Side-chain substitutions in a minibinder against VF_0869

The starting design is an 86-residue helical minibinder that the model cannot place with confidence on its target, the UPF0386 protein VF_0869 of Aliivibrio fischeri. Binding has not been measured, and every structure and outcome described here is a prediction.

Target sequence: MNISKQEQRVLHTLAMGGEIRRYLNEDGKLTEITCFTREGYGLSNCTMDTFKKLKNKKLISSKGGRPYRITPLGATSAQAQMNQR

Starting design: QSPLEKFSDNLNKDAFKAAKKEFKATGDEEKALAIAGDKRAEFKAEVRKNASGKDKKEKLNAVDDAMDDAKDNFMFYMRIQKEKAQ

Modelled complex:
């Protein structure tokens, strides 16, 4: 599985206890997401495209409408990329 | 964006819109979730009619993935609306 540099940065944040939060407009449409560190700092470079790619690869998931967190596959994938360096 | 990704995105949008419309009209969470669930069966039936072989298998998996994601986004939407009403 190929993971881009941006995807890997987001996965690393989530592996350290971070999460991805959703934001809706007044009509309830999903308009933005933000990746947060465990400490609560938002990352400015977590794009909607990166989020969608991580979701499609099953590297992150959400349960019950809660913020997205890393999956076991995501954690394994992030570790494997780091170890190849 | 691949054709399969575009297919999945459209399914996600359609399912979310149907559930949101019901919820905005009635406030009935259970009914709105049931409408989202009914979309899954509808989309799978259409794929079975119109696709074959590997393409059918890929599209059926894409339907399941898109509907799971749409349901979760909608559950988030409902949580936010419920919190605003308090």

Each variant is built from and compared with the working design, meaning the best sequence up to that point. Substitutions are always in the binder, and target residues are marked as such.

The first variant changes Lys17 to Arg in helix 1 and Asp55 to Glu in helix 3; without a reliable starting pose, neither old residue has assignable contacts. Computed binding goes up sharply, and this becomes the working design. Arg17 forms a salt bridge with target Asp27, while Glu55 has no lasting partner. The bridge may help anchor helix 1, although the two substitutions are not tested separately.

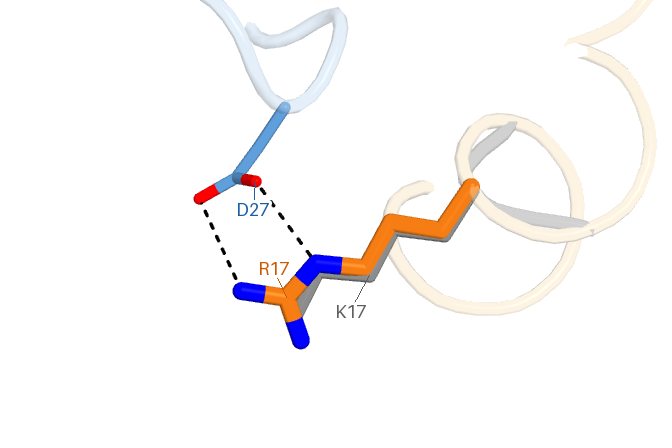
Lys17 to Arg near target Asp27, with the old binder laid onto the new pose, the old side chain in gray, the new one in orange and the target in blue. In every panel, a dashed line is a polar contact in that particular model; only those that persist from model to model count as bonds in the text.

Next, Glu22 to Ile in helix 1 is paired with Lys71 to Ala in helix 3. Neither old residue touches the target consistently. The variant is expected to be a stronger binder, and both substitutions are kept. The new residues also lack steady target contacts, so the interface offers no direct explanation.

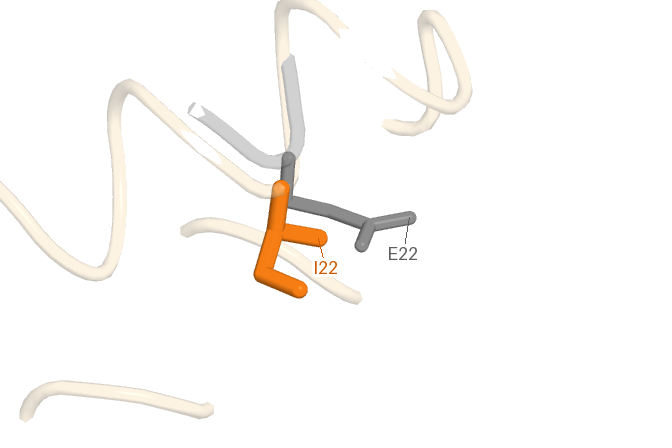
Glu22 to Ile, with no target residue near enough to draw.

Asp72 to Val and Phe76 to Glu both fall in helix 3. Asp72 makes a salt bridge with target Arg22 and hydrogen bonds to target Ser62 and the backbone of Gly64 and Gly65, while Phe76 rests against target Arg22, Leu24 and Gly65. The pair is predicted to be severely damaging and is discarded. No reliable pose remains, which could reflect the loss of the polar network, the aromatic packing or both.

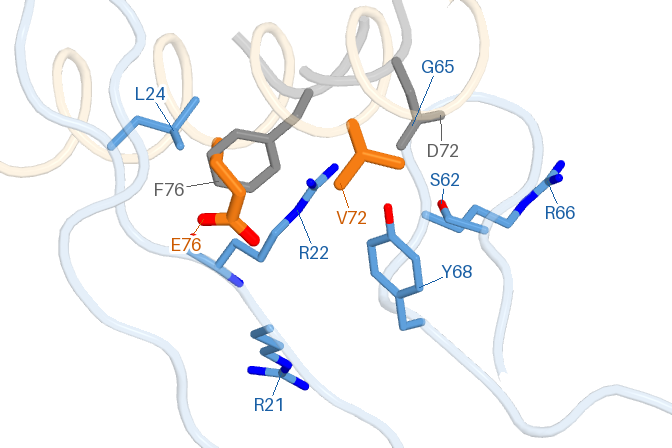
Asp72 to Val and Phe76 to Glu, with target residues including Arg22, Leu24, Ser62 and Gly65.

Asp72 to Asn, made alone, removes the charge facing target Arg22 while keeping the side chain's size. Computed binding rises slightly, and Asn72 joins the working design. It hydrogen bonds to target Arg22 and to both the side chain and backbone of target Ser62. A neutral amide can donate as well as accept hydrogen bonds, which may offset the lost salt bridge.

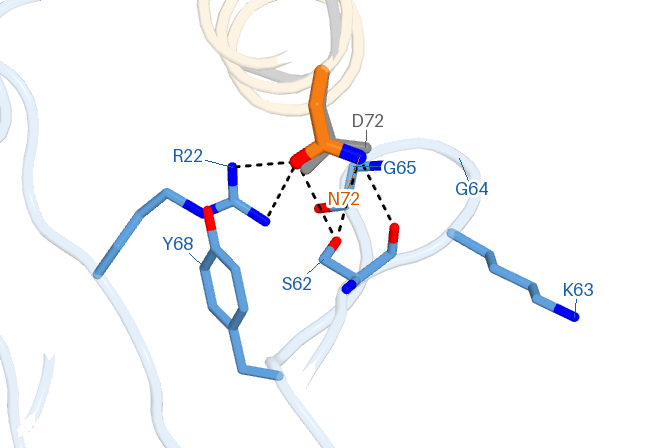
Asp72 to Asn among target Arg22, Ser62 through Gly65, and Tyr68.

Lys20 to Tyr is then combined with Phe76 to Asp. Lys20, in helix 1, hydrogen bonds to the backbone of target Glu26, and Phe76 covers target Arg22, Leu24 and Gly65. By the model, this variant is far less likely to bind, and it is dropped. Tyr20 keeps the backbone bond, and Asp76 gains a salt bridge with target Arg22 but no longer reaches Leu24. Binder Lys13, Phe16 and Arg17 all lose contact with target Asp27, which Tyr20 now touches. The new charge pair apparently cannot make up for these losses.

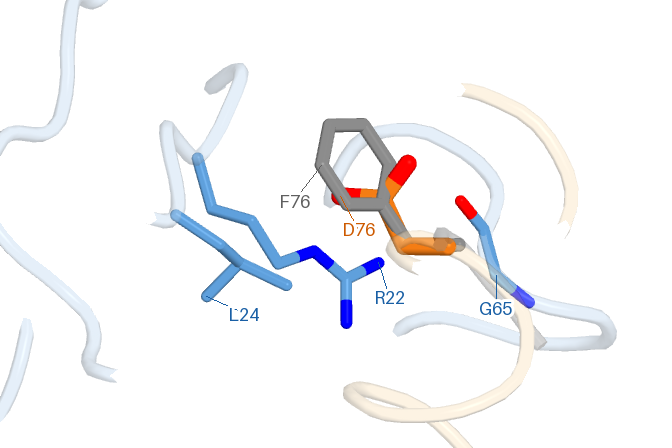
Phe76 to Asp beside target Arg22, Leu24 and Gly65.

Another variant carries Phe16 to Thr and Asn72 to Gln. Phe16, in helix 1, lies against target Leu24, Asp27 and Gly28, and Asn72 bonds to target Arg22 and Ser62. Computed binding falls steeply, so neither is kept. The model no longer settles on a pose; the missing ring and the longer amide are both possible causes.

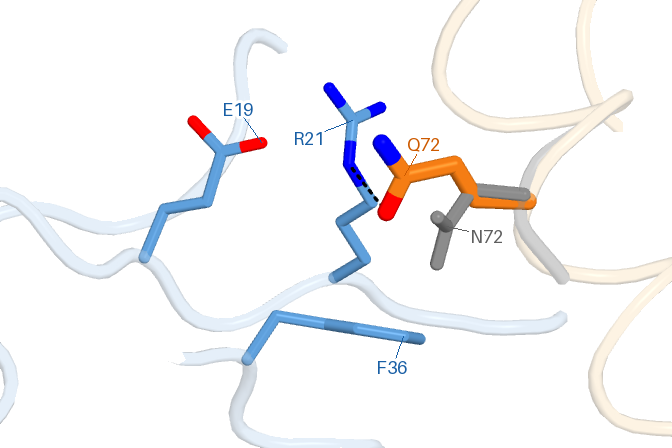
Asn72 to Gln, with the old binder laid onto the new pose near target Glu19, Arg21 and Phe36.

In helix 3, Asn61 to Asp alters a residue with no steady target contact, and Met75 to Lys alters one that leans on target Gly64. Together they are predicted to be damaging and are set aside. Asp61 finds no partner and Lys75 still meets target Gly64, but binder Arg79 loses its packing against target Arg66. Added positive charge near these arginines may be unfavorable, though a contribution from Asp61 cannot be excluded.

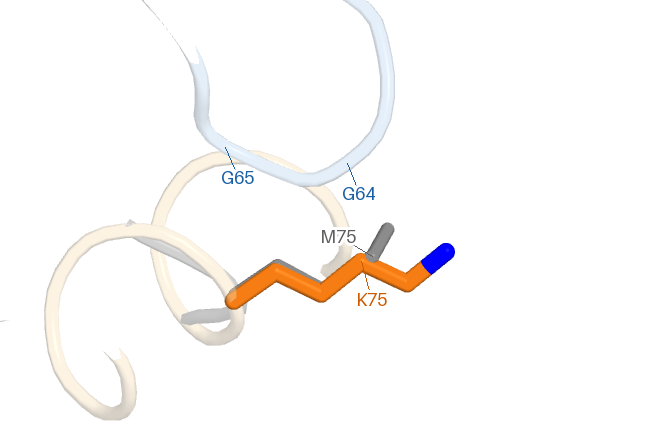
Met75 to Lys beside target Gly64 and Gly65.

Met75 to Lys is also tried with Phe76 to Asn, changing the residues that together cover target Arg22, Leu24, Gly64 and Gly65. A much weaker binder is expected, and the working design stands. The variant cannot be placed confidently, plausibly because polar side chains replace a continuous nonpolar patch.

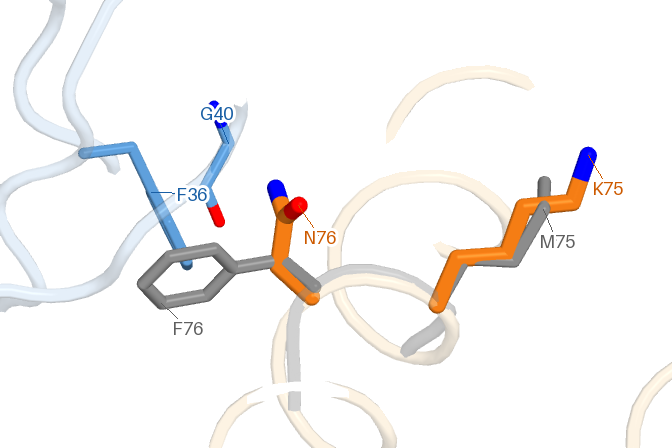
Met75 to Lys and Phe76 to Asn, with the old binder laid onto the new pose near target Phe36 and Gly40.

Asn73 to His accompanies Phe76 to Gln. Asn73 hydrogen bonds to target Arg22 and touches target Leu24, partners it shares with Phe76. Computed binding drops a long way, and the pair is rejected. With the pose uncertain, no new contacts can be assigned. Loss of the ring is again a likely factor, but His73 may also matter.

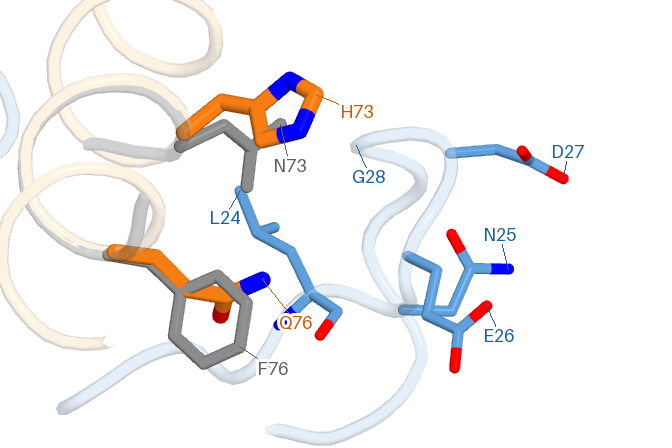
Asn73 to His and Phe76 to Gln, with the old binder laid onto the new pose near target Leu24 through Gly28.

Phe16 to Asn, on its own, puts a small amide in place of the ring lying on target Leu24, Asp27 and Gly28. The substitution is predicted to be highly damaging and is not retained. This change alone leaves the binder without a dependable pose, suggesting that the broad nonpolar face of Phe16 seats helix 1 against the target's strand and loop.

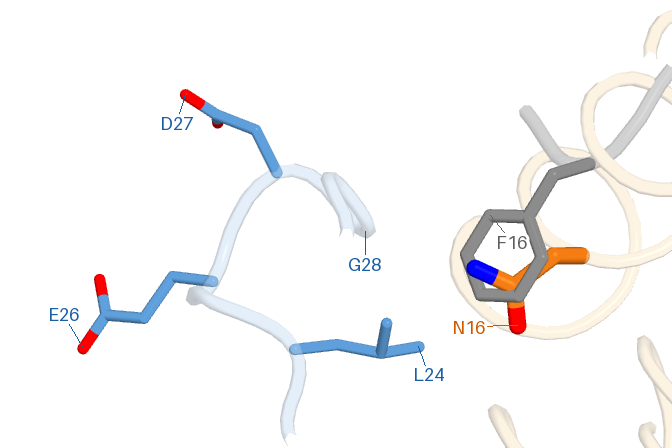
Phe16 to Asn with target Leu24, Glu26, Asp27 and Gly28.

Phe76 to Trp enlarges the ring over target Arg22, Leu24 and Gly65. Computed binding goes down slightly, so Phe76 stays. Trp76 keeps those partners and adds target Tyr23, but the salt bridge from binder Asp65 to target Lys58 is lost. The site seems to accept another aromatic residue, with the extra bulk perhaps nudging helix 3.

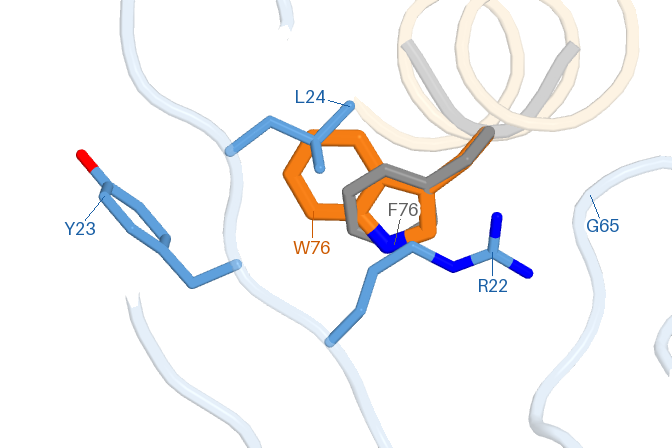
Phe76 to Trp with target Arg22, Tyr23, Leu24 and Gly65.

Arg17 to Asn and Phe76 to Ala shorten, respectively, the salt-bridge partner of target Asp27 and the side chain covering target Arg22, Leu24 and Gly65. The model makes this variant far less likely to bind, and it is not carried forward. Asn17 only grazes target Asp27, Ala76 misses target Leu24, and binder Lys13, Phe16 and Arg79 also lose contacts. A new hydrogen bond from binder Tyr77 to target Glu26 seems insufficient to compensate for sparser contact along both helices.

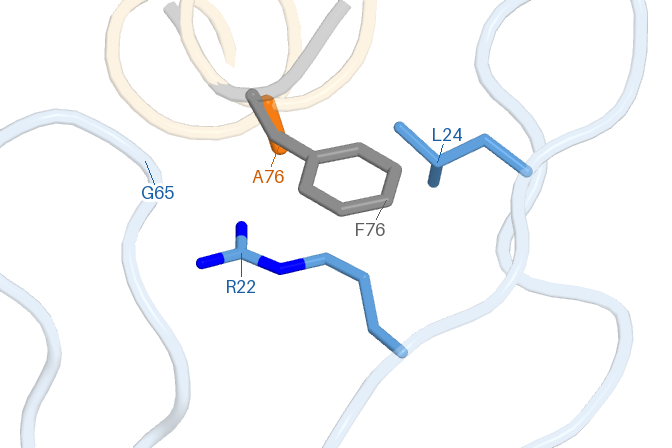
Phe76 to Ala with target Arg22, Leu24 and Gly65.

Arg17 to Lys and Ile22 to Glu restore two starting residues. Arg17 pairs with target Asp27, whereas Ile22 has no steady partner. The result is expected to be a weaker binder, leaving the working design unchanged. Lys17 still bridges to target Asp27 and Glu22 makes no lasting contact, but binder Phe16 and Arg79 part from target Leu24 and Arg66, respectively. Arginine may offer better geometry, or isoleucine may support the binder's fold; this pair cannot distinguish the two.

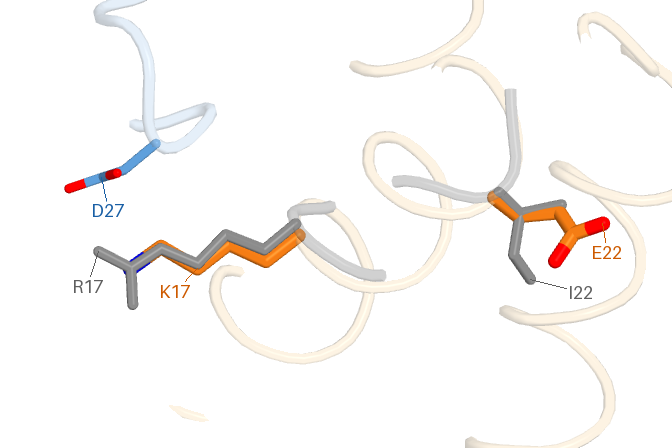
Arg17 to Lys and Ile22 to Glu, with target Asp27.

Asn72 to Glu lengthens and charges the residue bonded to target Arg22 and Ser62. Computed binding goes down, and Asn72 is retained. Glu72 hydrogen bonds with both and with the backbone of target Gly64 and Gly65, yet binder Arg17 loses its bridge to target Asp27 and binder Arg79 leaves target Arg66. Since Asp serves nearly as well as Asn here, length is a likelier cause than charge.

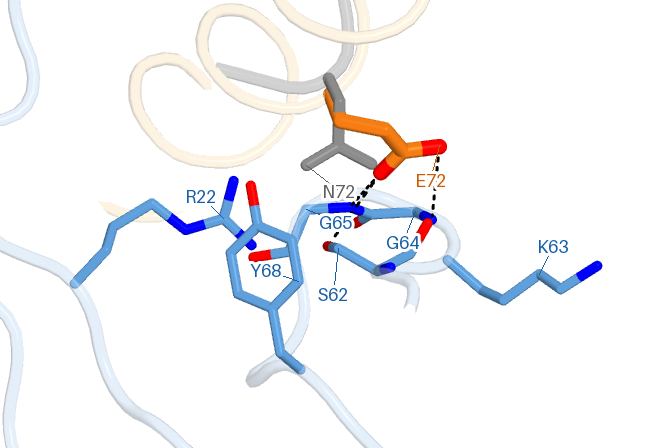
Asn72 to Glu among target Arg22, Ser62 through Gly65, and Tyr68.

Met75 to Gln is combined with Arg79 to Trp. Met75 touches target Gly64, and Arg79 lies along target Gly65 and Arg66, close to the latter's like charge. The combination is predicted to be damaging and is dropped. Gln75 keeps its contact, but Trp79 scarcely reaches target Arg66, and helix 1 loses some packing. Any relief from charge repulsion appears to be outweighed by a poorer fit.

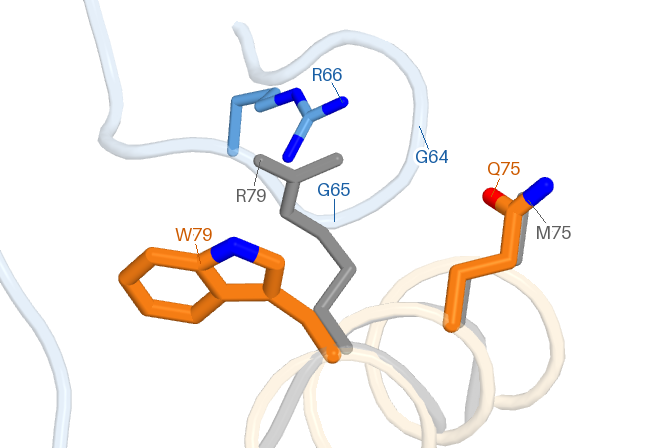
Met75 to Gln and Arg79 to Trp beside target Gly64, Gly65 and Arg66.

Asp28 to Ser changes a binder loop residue with no steady target contact. It is predicted to be tolerated, with essentially no change, and the working design keeps Asp28. Ser28 has no partner either. The contacts of binder Lys13 with target Asp27 and of binder Phe16 with target Leu24 disappear, suggesting that these particular losses explain little in other variants.

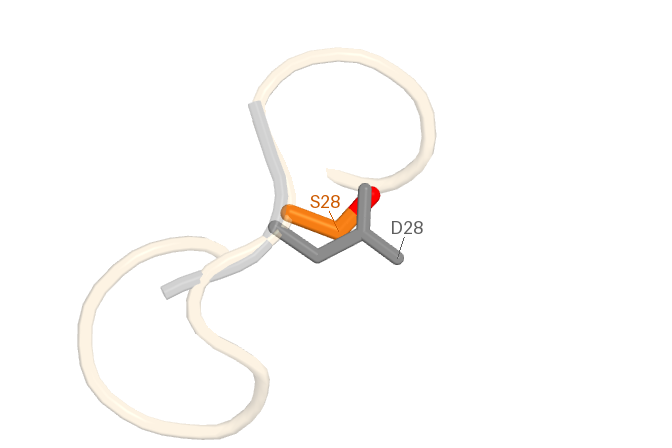
Asp28 to Ser, with no target residue near enough to draw.

Met75 to Thr and Arg79 to Tyr replace the residues lining target Gly64 through Arg66. By the model, the variant is less likely to bind, and it is not adopted. Thr75 touches target Gly64 and Gly65, while Tyr79 has no stable contact and helix 1 again loses some packing. A flexible arginine may follow this loop better than a rigid ring, although position 79 is never changed alone.

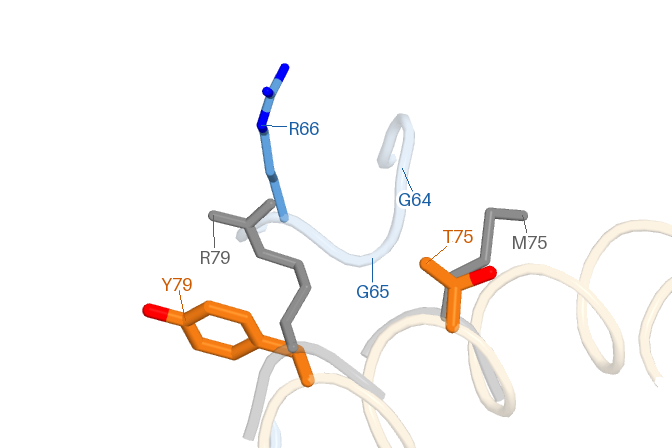
Met75 to Thr and Arg79 to Tyr beside target Gly64, Gly65 and Arg66.

The best design overall carries Lys17 to Arg, Glu22 to Ile, Asp55 to Glu, Lys71 to Ala and Asp72 to Asn. Its interface is modelled with confidence, and it is expected to be a far stronger binder than the starting design.

Final design: QSPLEKFSDNLNKDAFRAAKKIFKATGDEEKALAIAGDKRAEFKAEVRKNASGKEKKEKLNAVDDAMDDAANNFMFYMRIQKEKAQ

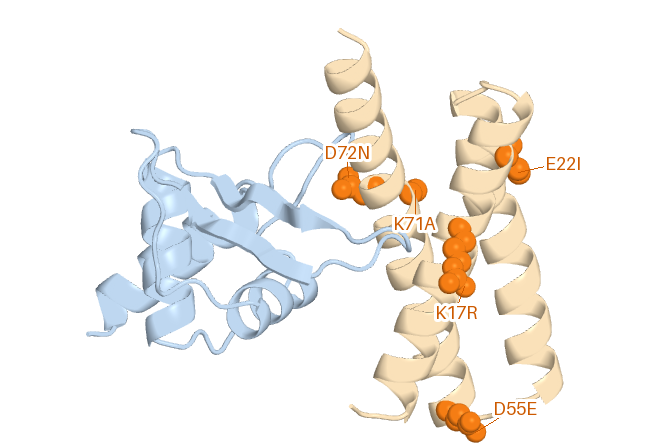
The final complex, with the target in pale blue, the binder in pale orange and side chains that differ from the start as orange spheres.

The predictions favor a binder with two aromatic anchors around target Leu24: Phe16 against the loop at target Asp27 and Gly28, and Phe76 against target Arg22 and Gly65, where Trp is a close second. They also favor a short hydrogen-bonding residue at position 72, Asn slightly ahead of Asp, and a positive residue at 17, probably best Arg, facing target Asp27. Met75 and Arg79 along the target's glycine-rich loop are preferred, as are the hydrogen-bonding Lys20 and Asn73, though only on the evidence of paired substitutions. Binder Asp65 and Asp69 supply salt bridges to target Lys58 and Lys55, respectively, but their importance is untested. The model argues against small or polar replacements for either anchor, against a longer side chain at 72, and against gaining local contacts at the expense of the fit elsewhere.